Interviewer: This site mixes exposed hydrophobic side chains with charges of both signs, so a binder has to cover the greasy parts without leaving polar groups stranded. The target is a putative pre-16S rRNA nuclease from unclassified Ignavibacteriota, and the binder is a 63-residue minibinder.

Target sequence: MSKYKYKRIVCFDYGLKRIGFAVSDELHITVRPHRLFDATSKSLFDDILEELKLQNAGLIVIGQPIRYDGQSSEVLEAIENFREKLSAITKIDVTLYDENFSSKEAMSMMLANGKKKKDRRKKGNLDMTAAAVILRNFINENE

Starting binder: MIEEEMREVLKEIRRALREAGLSEDIVRNLAEEVSKIPPEFFPYYLANFRKAKRKVKRKLEEQ

The two are predicted to dock like this:
Amino acid sequence: MSKYKYKRIVCFDYGLKRIGFAVSDELHITVRPHRLFDATSKSLFDDILEELKLQNAGLIVIGQPIRYDGQSSEVLEAIENFREKLSAITKIDVTLYDENFSSKEAMSMMLANGKKKKDRRKKGNLDMTAAAVILRNFINENE
Amino acid sequence: MIEEEMREVLKEIRRALREAGLSEDIVRNLAEEVSKIPPEFFPYYLANFRKAKRKVKRKLEEQ
């Protein structure tokens, strides 16, 4: 049973400098990249709270890379801190989703669809697309 | 061709949602979200449409 029917599912692709953000529709049929957040902004969580209200979000997904030897603990710790903060300041369910290769898949999608080097130079296009890939995979696994 | 296929899939989903009794606001909001999908990414999201379309179509055939 869909606990989140008629509310959007949203996804963050967390990074130490930039956070990609993607949204679903209210019936969870489509996903799309939406925006970028500056992870170093002093207003980060205020901006996120405003956006979550605008989107009528009912579930927050945060992508978490599956651990391998040599992975940076700094990013994994930051993801957990980000999850804890969102859970504390919202009344929205927050879940981690284990995934890898979303940035590679996002890059492949951009190249296969004729994205030029100039489009990739726009900071955040890859991050937002990766967030949409994560969200698509999450929705497909949890229908 | 991709844009035309997208338009046809959306038309069928709209029809099926209306026949299932969903409000016009919900149908319109979905159409707006589909219109925001950049055409270069539509092939990667089309499987979700086709799955949803098949699910809705099955309900209609059960009537």

What kind of evidence do we have?

Designer: Every structure and outcome here is computed, not measured. Each step is compared with the parent, the best design up to that point.

Interviewer: We begin with L30->F/V56->Y. In binder helix 2, L30 packs against target D25, while V56 in helix 3 has no steady contact.

Designer: The pair comes out ahead in the prediction and becomes the parent. F30 keeps target D25 and reaches L27 and I29, whereas Y56 only grazes target L27. The ring plausibly covers more of that hydrophobic loop, though this step cannot separate the two substitutions.

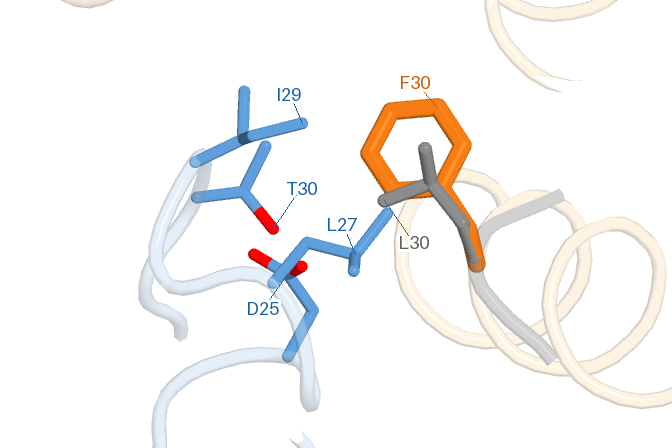
L30->F beside target D25, L27, I29 and T30, with the old side chain gray, the new one orange and target residues blue. In every panel, a dashed line is a polar contact in that particular model; the text goes by what most predictions agree on, which may be fewer bonds.

Interviewer: What about A52->M? This helix 3 alanine rests on target I29.

Designer: Predicted binding is reduced, so A52 stays. Methionine leaves target I29 and merely brushes R136, and binder F49 loses its packing too. A long side chain probably disturbs a close fit.

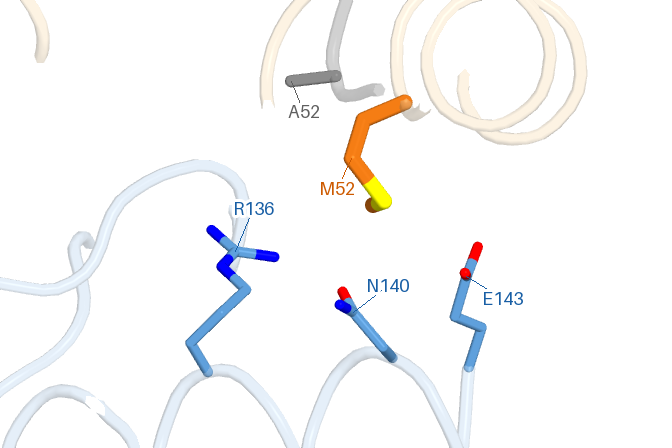
A52->M near target R136, N140 and E143, with the old binder laid onto the new pose.

Interviewer: Also in helix 3, N48 hydrogen-bonds to target N140. How does N48->R fare?

Designer: It is predicted to be neutral and is not kept. Arginine retains that bond, packs on target I29, hydrogen-bonds to the H28 and I29 backbone, and forms a salt bridge with E143. Binder Y45 loses target R136, however, which may offset the gains.

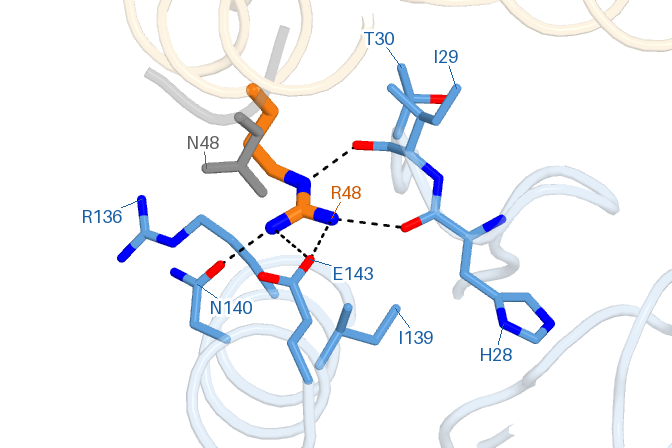
N48->R among target H28, I29, N140 and E143.

Interviewer: Take F41->L/F49->Y, both in helix 3. F41 lies against target P33, M109, T129 and A132, and F49 against I29 and T30.

Designer: The modelled interaction gets weaker, and the parent stands. L41 holds only target P33, and Y49 has no steady contact. Leucine looks too small for its patch, but either substitution could be responsible.

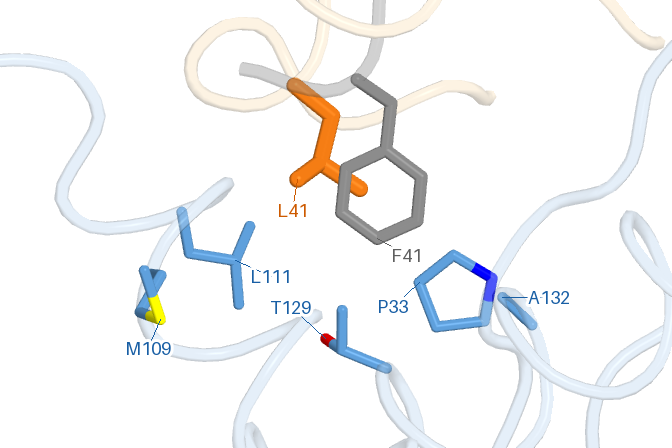
F41->L with target P33, M109, T129 and A132.

Interviewer: And F30->I, where the binder's ring spans target D25, L27 and I29?

Designer: It comes out behind in the prediction, so F30 remains. Isoleucine keeps target D25 and L27 but misses I29, and binder L17 and N29 lose their loop contacts. Hydrophobicity alone seems insufficient without the ring's reach.

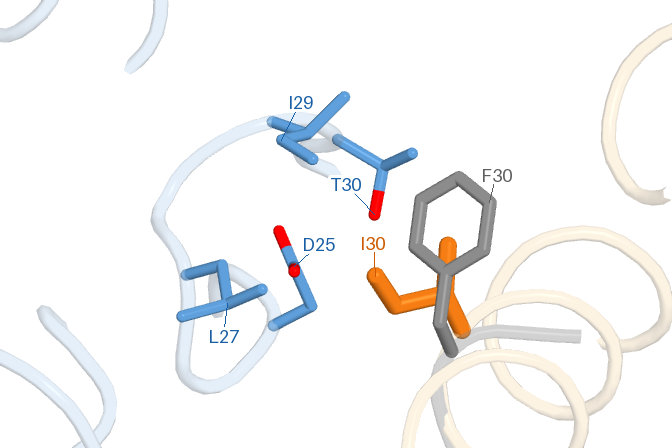
F30->I beside target D25, L27 and I29.

Interviewer: In helix 2, E33 forms salt bridges with target R8 and R32 and touches D25. What does E33->Q do?

Designer: Predicted binding is essentially unchanged, and E33 stays. Glutamine hydrogen-bonds to target R8, T30, R32 and the V23 backbone. Those bonds may make up for the missing charge.

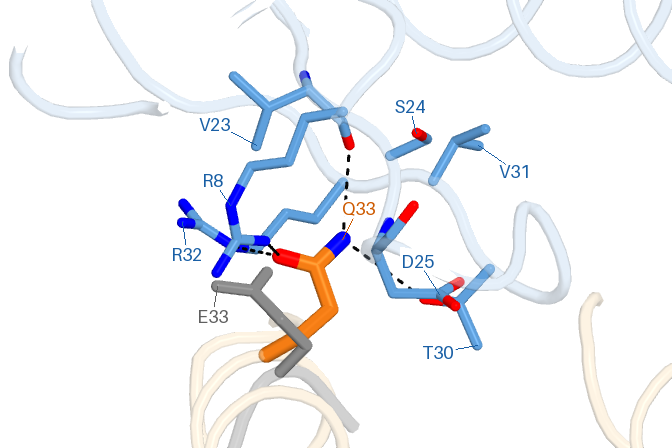
E33->Q with target R8, V23, T30 and R32.

Interviewer: E33->D puts a shorter acid at that spot by the target's arginines.

Designer: The modelled interaction gets stronger, and D33 is carried forward. It keeps the salt bridges to target R8 and R32, while binder N29 gains packing on target E26 and Y45 on target T30. A shorter side chain may let the helix settle closer, though the contacts do not establish that.

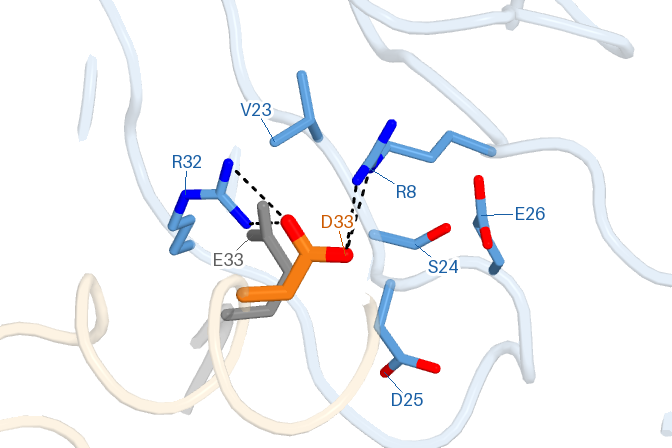
E33->D with target R8, D25 and R32.

Interviewer: In this parent, binder N48 only skims target I29 and N140. What happens with N48->R here?

Designer: It comes out level in the prediction, so N48 stays. Arginine again reaches the target's H28 and I29 backbone, N140 and E143. The contacts do not explain why that brings no gain.

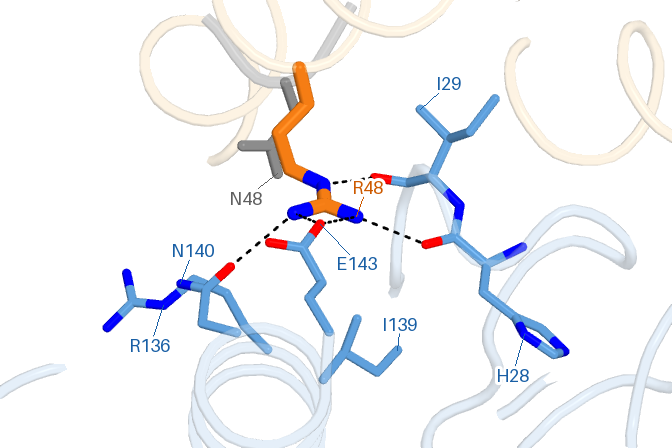
N48->R with target H28, I29, N140 and E143.

Interviewer: Now Y45->S. This helix 3 tyrosine packs against target T30, V31 and R136 and hydrogen-bonds to the V31 backbone.

Designer: Predicted binding is improved, and S45 joins the parent. Serine hardly reaches target T30, but its neighbors rearrange. Binder Y44 leaves target M109 for V31 and a hydrogen bond to N140, while binder E40 takes up M109. The bulky ring may have been keeping them from a better fit.

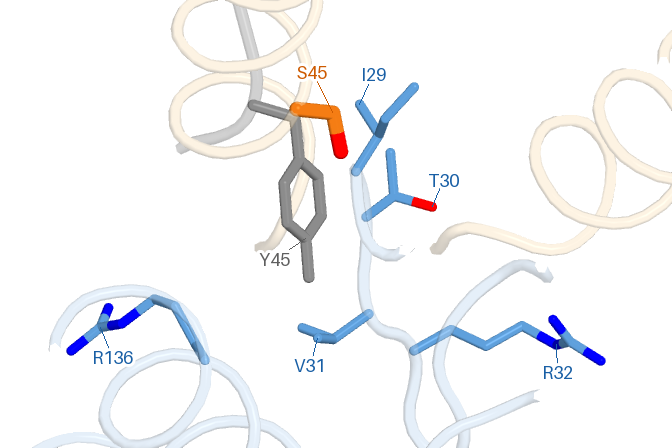
Y45->S near target T30, V31 and R136.

Interviewer: What about F49->Y alone? The binder's phenylalanine sits on target I29 and T30.

Designer: It is predicted to be strongly deleterious and is dropped. Tyrosine keeps only target T30, and the new contacts of binder E40 and Y44 disappear. The hydroxyl probably finds neither room nor a partner at this hydrophobic spot.

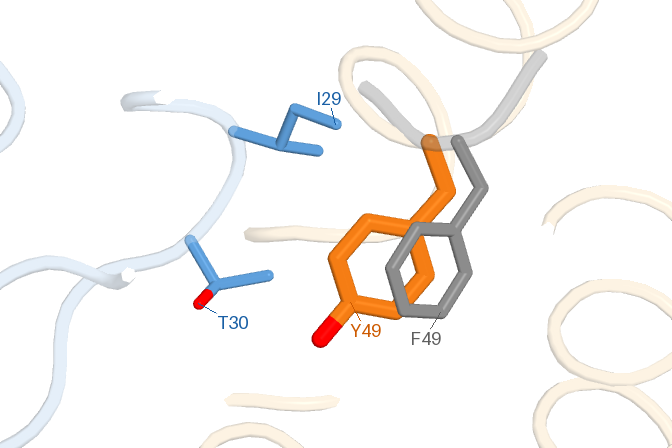
F49->Y beside target I29 and T30.

Interviewer: F30->N puts a small amide where the binder covers target D25, L27 and I29.

Designer: That comes out far behind in the prediction, and F30 is retained. Asparagine makes only glancing contact with target E26. Binder L22 also loses target L27, and D33 loses target R8 and D25, suggesting that the ring anchors this whole region.

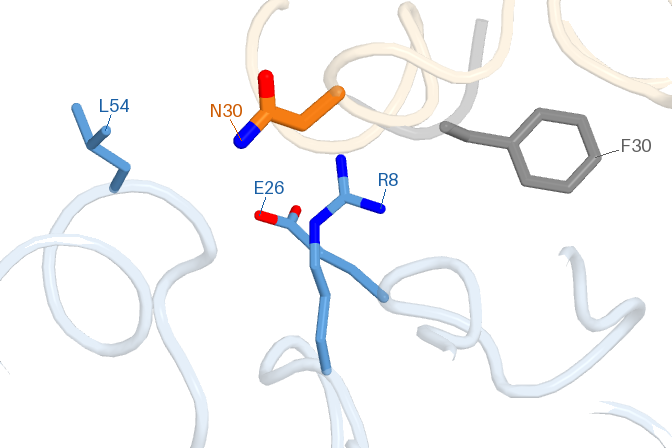
F30->N near target R8, E26 and L54, with the old binder laid onto the new pose.

Interviewer: Early in helix 3, E40 packs on target M109 and N113 and pairs with K115. How does E40->D compare?

Designer: Predicted binding is reduced, so E40 stays. Aspartate keeps the salt bridge and target N113 but loses M109, and binder Y44 moves back to M109 from V31 and N140. Glutamate's extra carbon seems to supply packing that charge cannot replace.

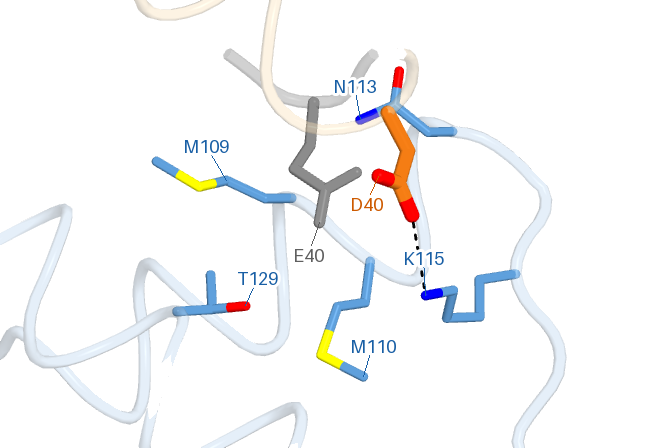
E40->D with target M109, N113 and K115.

Interviewer: Consider F49->V, again at the binder position resting on target I29 and T30.

Designer: The modelled interaction stays about the same, and the parent keeps F49. Valine touches both only lightly, and binder Y44 loses its bond to target N140. Taken with the tyrosine result, this suggests that staying nonpolar matters more here than having a ring.

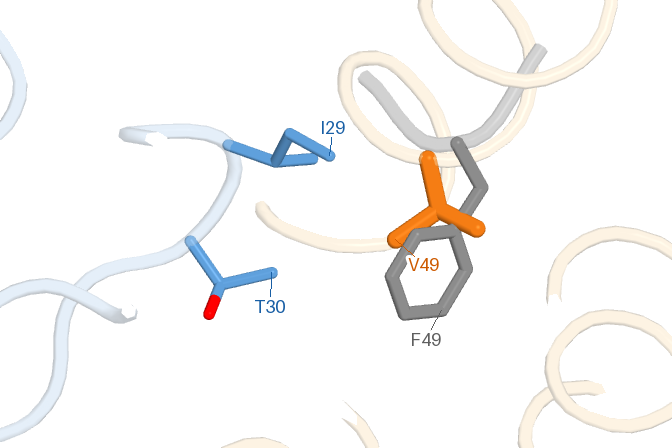
F49->V beside target I29 and T30.

Interviewer: Then D33->A/Y44->E. Binder D33 pairs with target R8 and R32, while Y44 packs on target V31 and R136 and bonds to N140.

Designer: Together they are predicted to be neutral, and neither is kept. A33 retains only target D25, while E44 forms a salt bridge with target R136. A gain may cancel a loss, or both positions may simply be tolerant.

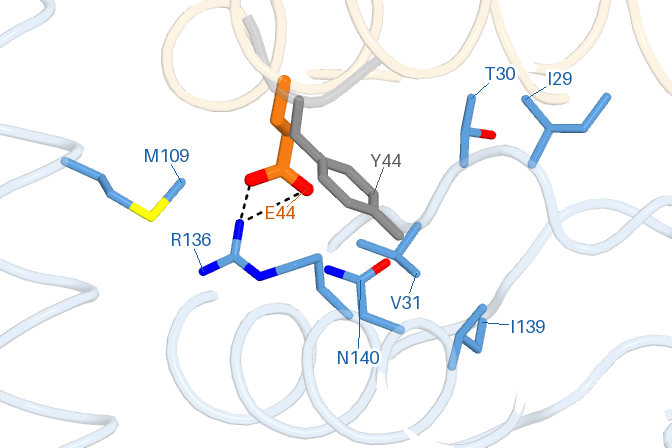
Y44->E near target V31, R136 and N140.

Interviewer: P38, in the binder loop before helix 3, lies against target P33. What does P38->L do?

Designer: The modelled interaction gets much weaker, so proline stays. Leucine finds no lasting contact, binder F41 loses target V31 and A132, and E40 loses target M109. Proline's rigid backbone probably helps aim the start of helix 3.

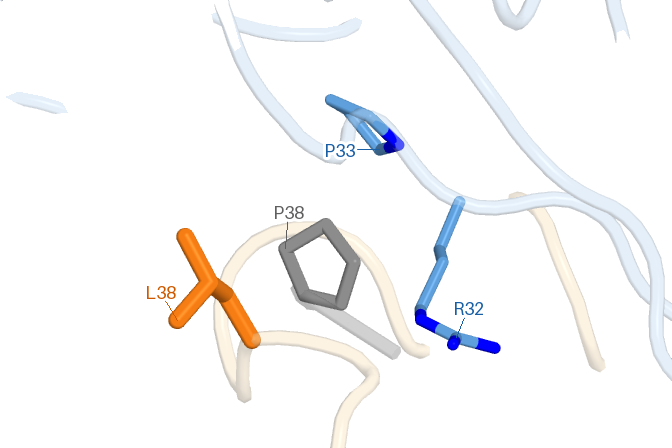
P38->L near target R32 and P33.

Interviewer: How about I37->K/E40->Y? In that same loop I37 touches target T30, while E40 engages target M109, N113 and K115.

Designer: Predicted binding is sharply reduced, and both are dropped. The model cannot place this variant with confidence, so there are no new contacts to read. Lysine near target R32 and the loss of the acid facing K115 could both hurt, but that is conjecture.

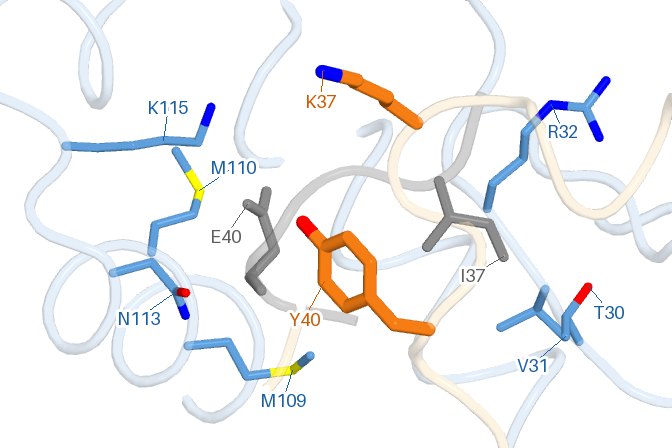
I37->K/E40->Y near target T30, R32, M109, N113 and K115, with the variant laid onto the earlier design's pose.

Interviewer: Binder N48 now packs on target I29 and hydrogen-bonds to its backbone. What does N48->R do in this parent?

Designer: Here it is predicted to be beneficial, and it is kept. Arginine holds target I29 and adds the H28 backbone and a salt bridge to E143. It made those contacts in the neutral attempts too, so context likely matters. With serine at binder position 45 and Y44 bonding to target N140, arginine may fit more comfortably.

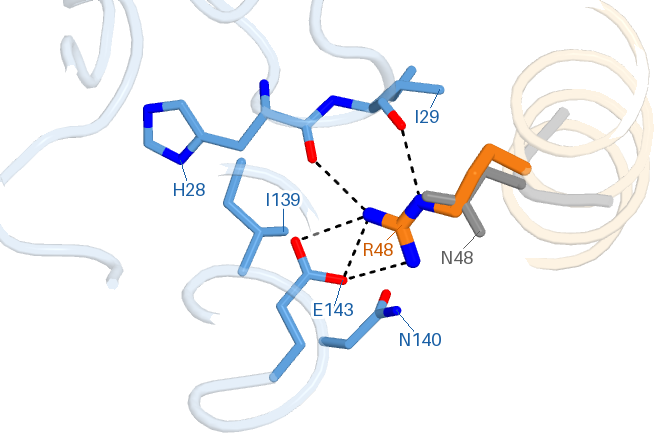
N48->R with target H28, I29, N140 and E143.

Interviewer: Which design is best overall?

Designer: That one, carrying L30->F/E33->D/Y45->S/N48->R/V56->Y. It comes out far ahead of the start in the prediction, with a confidently modelled interface, although Y56 makes no steady contact and was never tested alone.

Final binder: MIEEEMREVLKEIRRALREAGLSEDIVRNFAEDVSKIPPEFFPYSLARFRKAKRKYKRKLEEQ

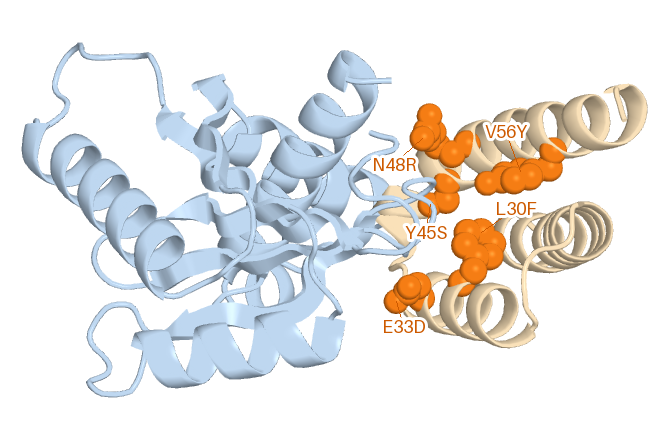
The final complex, with the target pale blue, the binder pale orange and side chains that differ from the start as orange spheres.

Interviewer: So what does this target want from a binder?

Designer: The predictions favor hydrophobic cover for the target loop around L27 and I29, with phenylalanine at binder position 30, a nonpolar residue at 49 and a small one at 52. They favor proline at 38 and glutamate at 40, long enough to touch target M109 while pairing with K115. Binder F41 fills the neighboring patch, though it was only changed as part of a pair.

Aspartate is preferred at binder position 33, facing target R8 and R32, but the charge does not appear essential. Serine is favored over tyrosine at 45, and in that setting arginine at 48 helps, reaching target E143 and the loop backbone.

The predictions argue against a smaller or polar residue at 30, tyrosine at 49, methionine at 52, a shorter acid at 40 and leucine at 38. Extra contacts alone are a poor guide, so judge each side chain together with what its neighbors gain or lose.